# Greasy patches and charged edges: a minibinder for a DUF4258 protein

The site on this DUF4258 domain-containing protein mixes two kinds of chemistry. Aliphatic and aromatic side chains, which tend to favor burial, lie beside charged ones that need water or a polar partner. An 83-residue helical minibinder has to accommodate both. All structures and changes in binding described here are predictions, not measurements.

Target sequence: MNHTPIPPNLLNDAYNRIGGLPFKHRGIMINRELIKATMEILNAESNKSLPQNHRNVVWENTPDGLDKRIKESLNTDQRRANIISDVLEEAGIVEIIQVINPKTGRTVKGTKLLQEWTW

Starting binder: SSLSPAERREILALRALIEELERELAQYPTAEEMRRQFRELSKNKSPEEVKKIREEGEEKNLDKIFKRIAYFRAKRRLEELLQ

Backbone model:
Amino acid sequence: MNHTPIPPNLLNDAYNRIGGLPFKHRGIMINRELIKATMEILNAESNKSLPQNHRNVVWENTPDGLDKRIKESLNTDQRRANIISDVLEEAGIVEIIQVINPKTGRTVKGTKLLQEWTW
Amino acid sequence: SSLSPAERREILALRALIEELERELAQYPTAEEMRRQFRELSKNKSPEEVKKIREEGEEKNLDKIFKRIAYFRAKRRLEELLQ
Repeated sequence: MNHTPIPPNLLNDAYNRIGGLPFKHRGIMINRELIKATMEILNAESNKSLPQNHRNVVWENTPDGLDKRIKESLNTDQRRANIISDVLEEAGIVEIIQVINPKTGRTVKGTKLLQEWTW
Repeated sequence: SSLSPAERREILALRALIEELERELAQYPTAEEMRRQFRELSKNKSPEEVKKIREEGEEKNLDKIFKRIAYFRAKRRLEELLQ
């Protein structure tokens, strides 16, 4: 079967314009390292979910959650939990949910993994 | 209201990219197939060998995740151009 494909450089240019390789989204670089860390962190939870807690206070008792664990895993101060969650939700990989903080009783945004990362 | 020649070229490229991504994504195993493949590959293997098998599966799944993200972003961009 003969097929006249679009030249690879034009297809790659289209791919890069939509940010299919590392891309910036709302000021955050979405790369393999961030996605891998996020997937591993969520997958390790028995219920596959964590509160985002990306709006941390700048003091010693930063609340546990997806944002804190990503910062620790990637050794950075950058707040990324909400942004990476939105990216993964659009792709159907996670669901943004409401979780109850057991210490305060308040409902906060959480992220739940919908697909198995690995076993 | 009318599309420029550059926009028309972008639409054609996006449609081709979407089709290519659909074909590539269809080649990835389902979660069920991944579990079966992992069980077969890891049978009677050392912990170090199982770790390598798991890491290879993780990299494959990470590639799939990137392609899914690109797929949905390409579709969104195409919708924007066709408005």

The binder's third helix runs along the site, flanked by contacts from helices 1 and 2. Every substitution is in the binder, and each design is compared with its parent, the best design up to that point.

## The charged side chains of helix 3

The first design combines R54Y and R73V, and its interface is predicted to bind far worse. Y54 rests against the target's W119, much as the arginine does. V73 touches target I18 but gives up R73's hydrogen bond to that residue's backbone and its packing on target F23. That looks like the costlier change, though this pair cannot prove it.

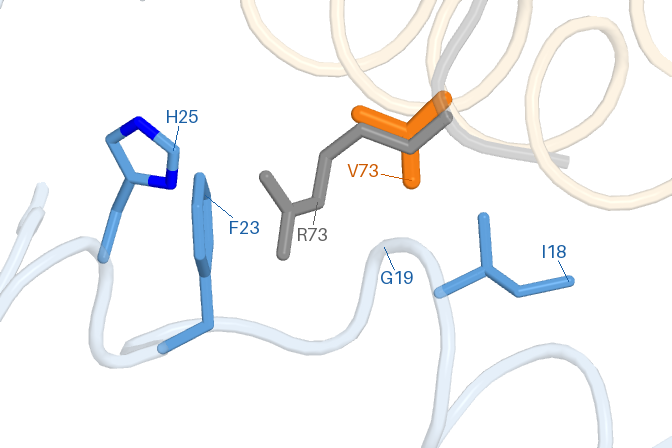
R73V near target I18, G19, F23 and H25, with the old side chain in gray, the new one in orange and target residues in blue. These views use one predicted model apiece and draw its polar contacts as dashes; the discussion ignores those that don't recur across predictions.

Once E58K is introduced, the binder is expected to bind about as before. E58 sits close to the target's E40, a like charge, and lysine turns that clash into a salt bridge while trading contact with target W117 for W119. The contacts don't explain why this brings no gain.

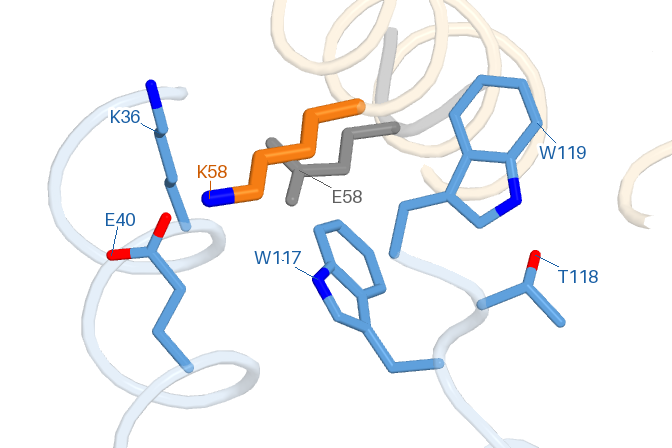
E58K with target K36, E40, W117, T118 and W119.

If R73V is made alone, the model says the binder will bind far worse. Valine merely brushes target E90, and the binder's R77 loses target I18. This substitution is therefore damaging by itself, probably because a short, nonpolar side chain cannot both reach F23 and hydrogen-bond to the I18 backbone.

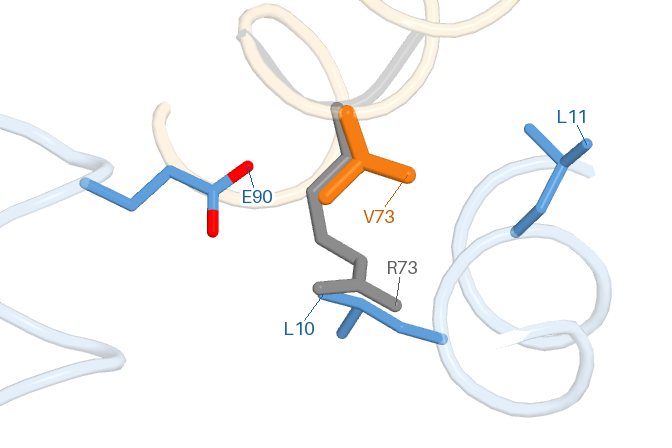
R73V with target L10, L11 and E90, the parent overlaid on the new pose.

Next comes R76K, and predicted binding holds steady. Lysine keeps the salt bridge to target E90, so either positive side chain seems to serve.

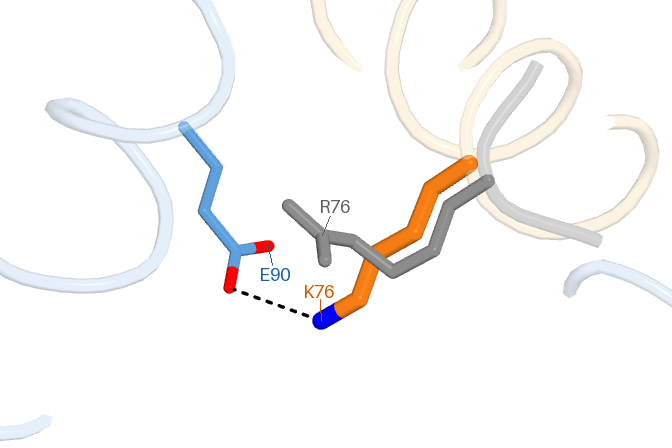
R76K beside target E90.

## Around the target's R32 and I35

With L62S, in the middle of helix 3, the binder is expected to bind far less tightly. Leucine nestles among target R32, I35, K36 and W117, while serine only grazes the last two. Arginine and lysine have greasy stems beneath their charged tips, and serine is probably too small and polar to cover them.

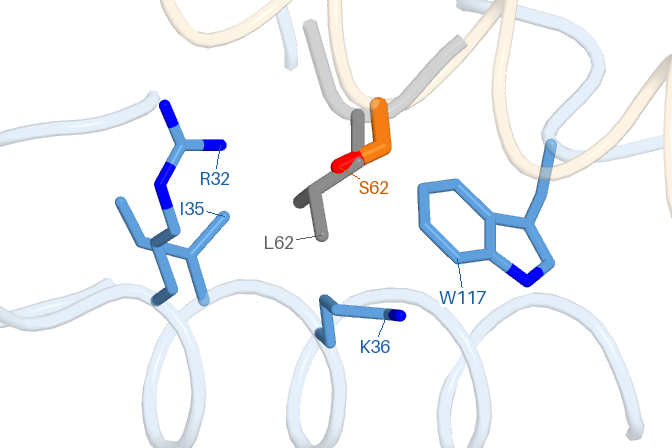
L62S among target R32, I35, K36 and W117.

One turn along, F66I gives an interface predicted to bind better. Isoleucine keeps the contacts with target L21 and R32 but leaves I35, which the binder's I69 picks up. The smaller side chain may let the helix settle more comfortably. This design becomes the parent.

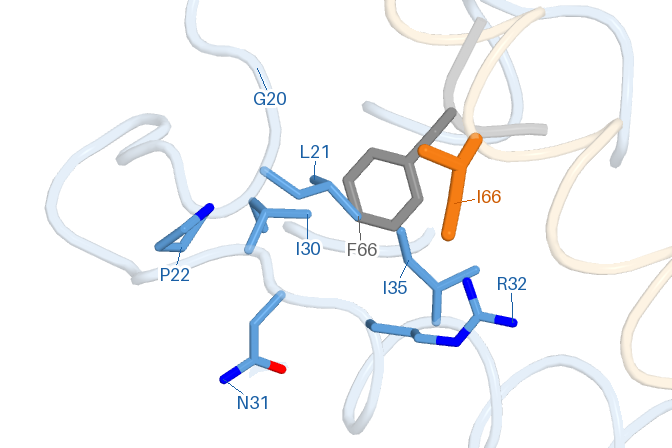
F66I with target L21, R32, I35 and their neighbors.

Once M34Q, in helix 2, and L62D are made, the modelled binder holds the target more loosely. Q34 lets go of target W119. D62 forms a salt bridge with target K36 but abandons R32, I35 and W117, and the binder's E59 loses its bridges to R32 and K36. The new charge pair apparently cannot cover these losses, though either substitution could contribute.

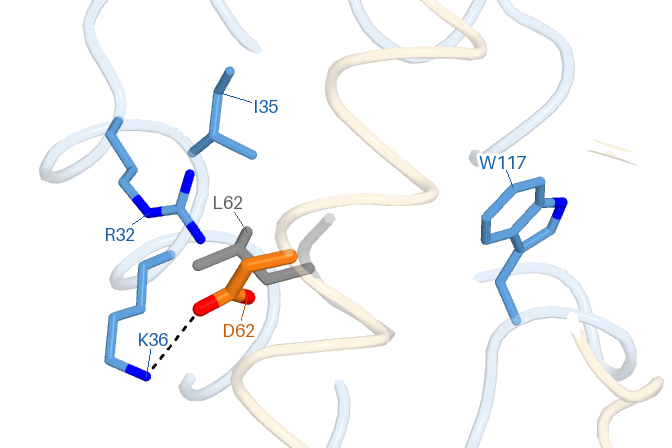
L62D with target R32, I35, K36 and W117.

If L14K, in helix 1, is paired with E58R, the binder should bind about equally well in the model. K14 drops leucine's faint contacts with target A14 and I18. R58 lies against target W117 and W119 and hydrogen-bonds to the latter's backbone, yet a positive charge here again comes without a net gain.

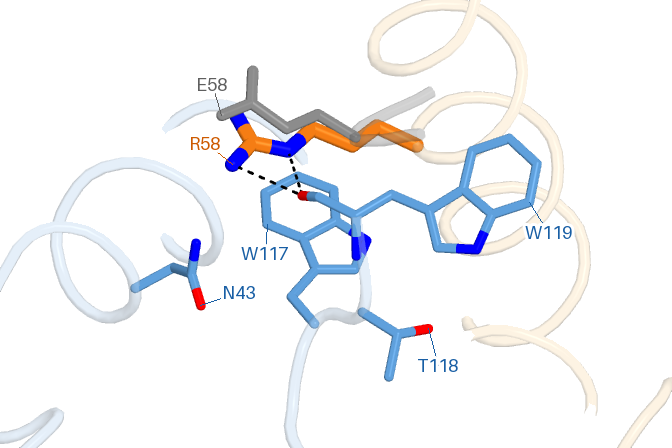
E58R with target N43, W117, T118 and W119.

E59I together with L62M weakens predicted binding relative to the parent. Methionine reaches the same target residues as leucine, but I59 forfeits the salt bridges to R32 and K36. Those lost bridges are a plausible cause, although methionine's greater flexibility could also matter.

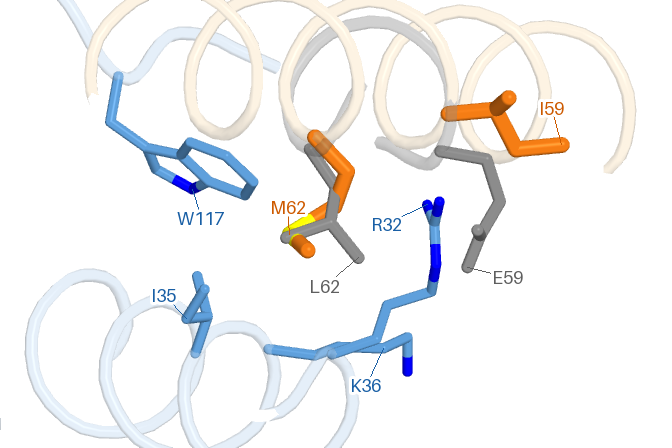
L62M and E59I with target R32, I35, K36 and W117.

## The flanks of the interface

With F38Y and E58W, the binder is expected to bind just as tightly. On helix 2, Y38 has a weaker hold on target W119 than phenylalanine does. W58 spreads over target M39, E40 and N43 and hydrogen-bonds to E40. The effects may cancel, or both may be small.

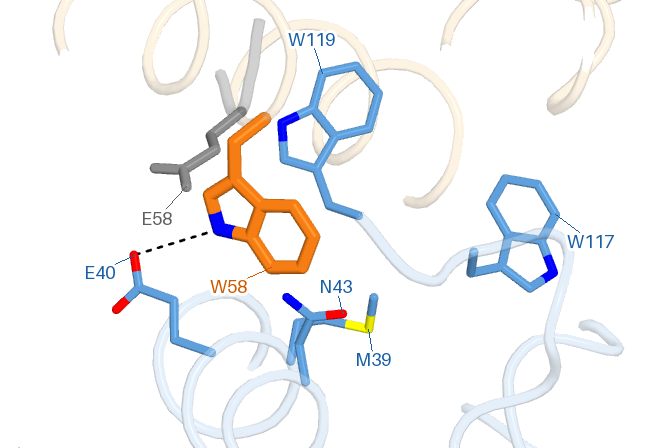
E58W with target M39, E40, N43, W117 and W119.

For the R9K and R35Y design, the computed interface binds much the same. K9 on helix 1 and Y35 on helix 2 firm up light contacts with target L10 and W119, respectively. These outlying contacts seem to add little.

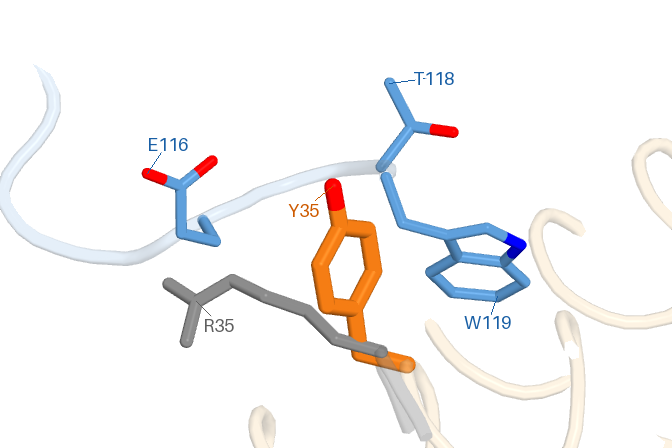
R35Y near target E116, T118 and W119.

Once F38L and F72H are in place, predicted binding stays as it was. L38 still meets target W119, and H72 on helix 3 still covers target A91. Neither contact appears to require phenylalanine.

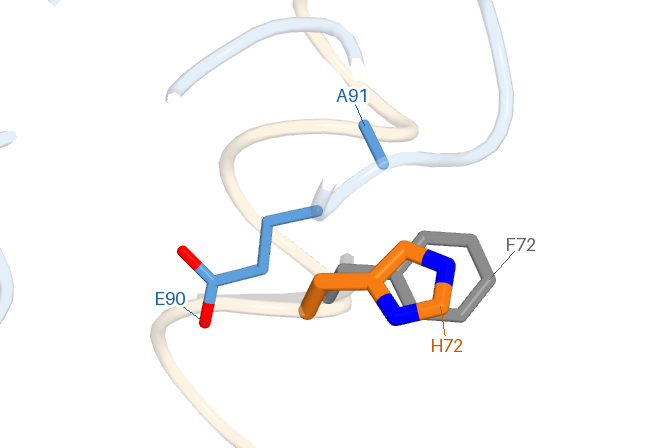
F72H beside target E90 and A91.

If A70L is made, the binder is expected to bind equally well. This helix 3 position exchanges contact with target Y15 for G20, while the binder's R73 loses its packing on I18. There seems to be room for a larger side chain, but no reward for it.

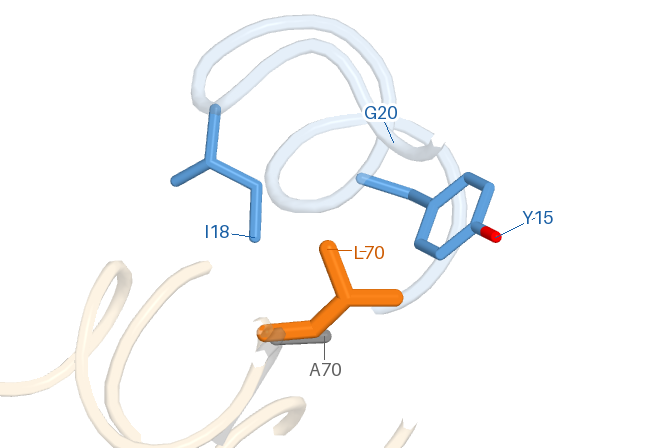
A70L with target Y15, I18 and G20.

## Along the contact faces of helices 1 and 3

With I69M, predicted binding falls below the parent's. Both side chains touch target F23 and I35, but methionine swaps V87 for A91. Compact, branched isoleucine probably fits this hydrophobic patch better than a longer chain does.

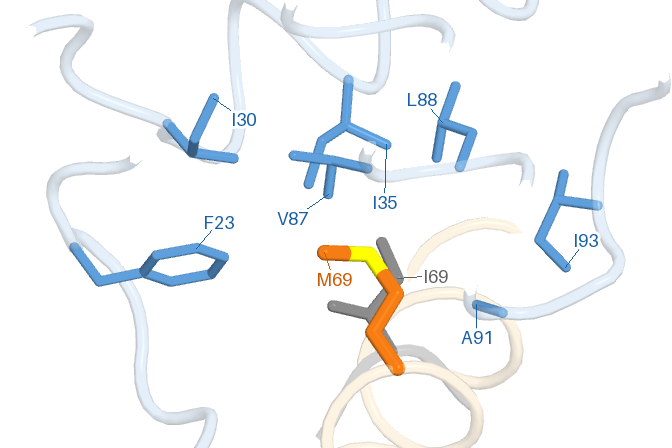
I69M among target F23, I35, V87, A91 and nearby residues.

With E58G and F72H, the binder is expected to bind just as tightly. H72 again keeps target A91, while G58 removes the charge near E40 and makes only glancing contact with W117 and W119. The glutamate appears dispensable, but removing it is evidently not enough for a gain.

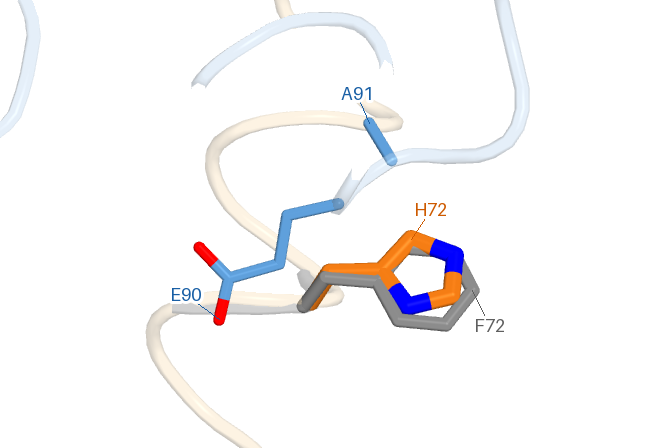
F72H next to target E90 and A91.

For the design with E58F and N61L, both on helix 3, the interface is predicted to bind better. F58 lies across target K36, M39, E40 and W119. L61 keeps asparagine's contact with W117 and adds W119, and the binder's K64 and R68 also come to rest on W117. A more continuous nonpolar surface against the tryptophans probably helps, though neither substitution can be credited alone. Both carry forward in the new parent.

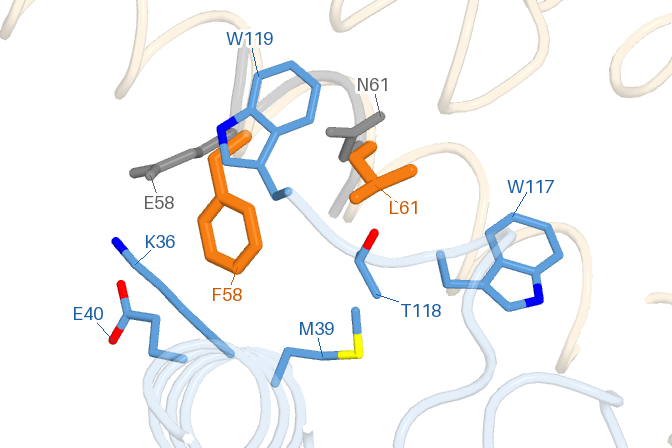
E58F and N61L with target K36, M39, E40, W117, T118 and W119.

Once R9M is made in helix 1, the modelled binder holds the target as before. Methionine meets target L10 just as arginine does, suggesting that the charge is unimportant.

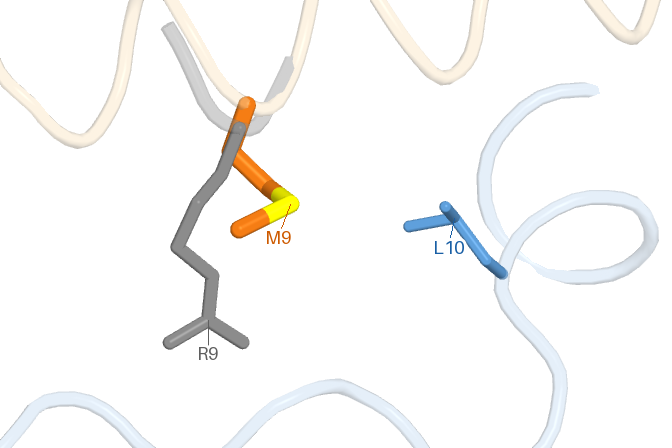
R9M against target L10.

If L12I and R73I are combined, the prediction is that the binder will bind worse. On helix 1, I12 loses target I6. I73 keeps target F23 but loses both the packing and the backbone hydrogen bond at I18. This echoes R73V and suggests that nonpolar contact cannot replace arginine, although L12I may share the blame.

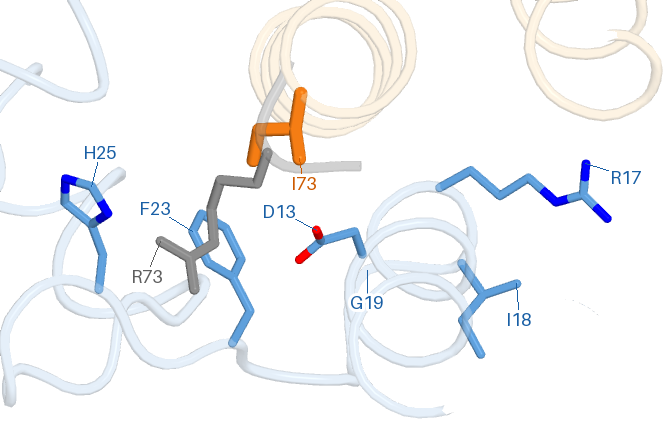
R73I with target R17, I18, G19, F23 and their neighbors.

Pairing I69W with A70T makes predicted binding deteriorate sharply. W69 keeps target F23 and V87 and extends to E90 and A91, while T70 trades G19 for a faint touch on I18. The binder's R73 comes off F23. As with methionine, a longer side chain at 69 may disturb the fit, but threonine's part is unresolved.

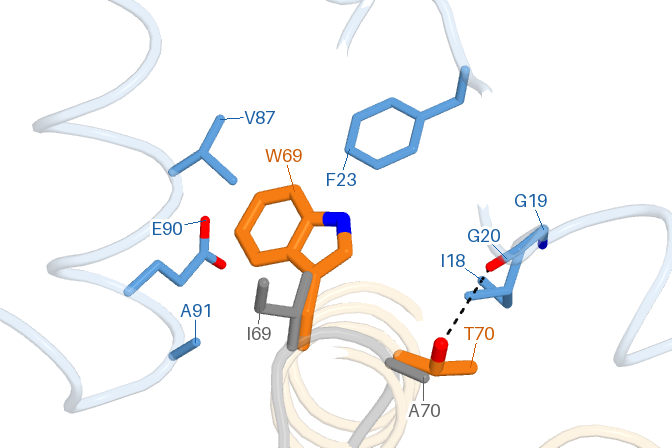
I69W and A70T with target I18, G19, G20, F23, V87, E90 and A91.

## What this target wants

The best design overall carries E58F, N61L and F66I. It is predicted to bind better than the starting binder, with a confidently modelled interface.

Final binder: SSLSPAERREILALRALIEELERELAQYPTAEEMRRQFRELSKNKSPEEVKKIREEGFEKLLDKIIKRIAYFRAKRRLEELLQ

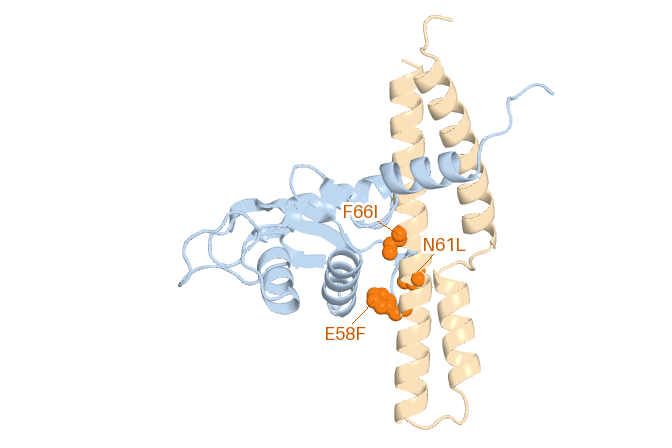
The final complex, with the target in pale blue, the binder in pale orange and side chains that differ from the start as orange spheres.

The predictions favor an interface carried by helix 3, with well-fitted hydrophobic side chains: leucine at 62 against target R32, I35 and K36, isoleucine at 66 against L21, and isoleucine at 69 against F23 and V87. They also favor phenylalanine at 58 together with leucine at 61, covering the region around target M39, W117 and W119.

Among the binder's polar residues, they favor keeping R73 for its hydrogen bond to the target's I18 backbone and, less certainly, E59 for its salt bridges to R32 and K36. Either arginine or lysine at 76 suits target E90. Binder positions 9, 35, 38 and 72 tolerate the alternatives tried.

The changes to avoid are small or polar side chains at 62, longer ones at 69 and short, nonpolar ones at 73. In these models, a new salt bridge or a wider spread of contacts is no guarantee of tighter binding.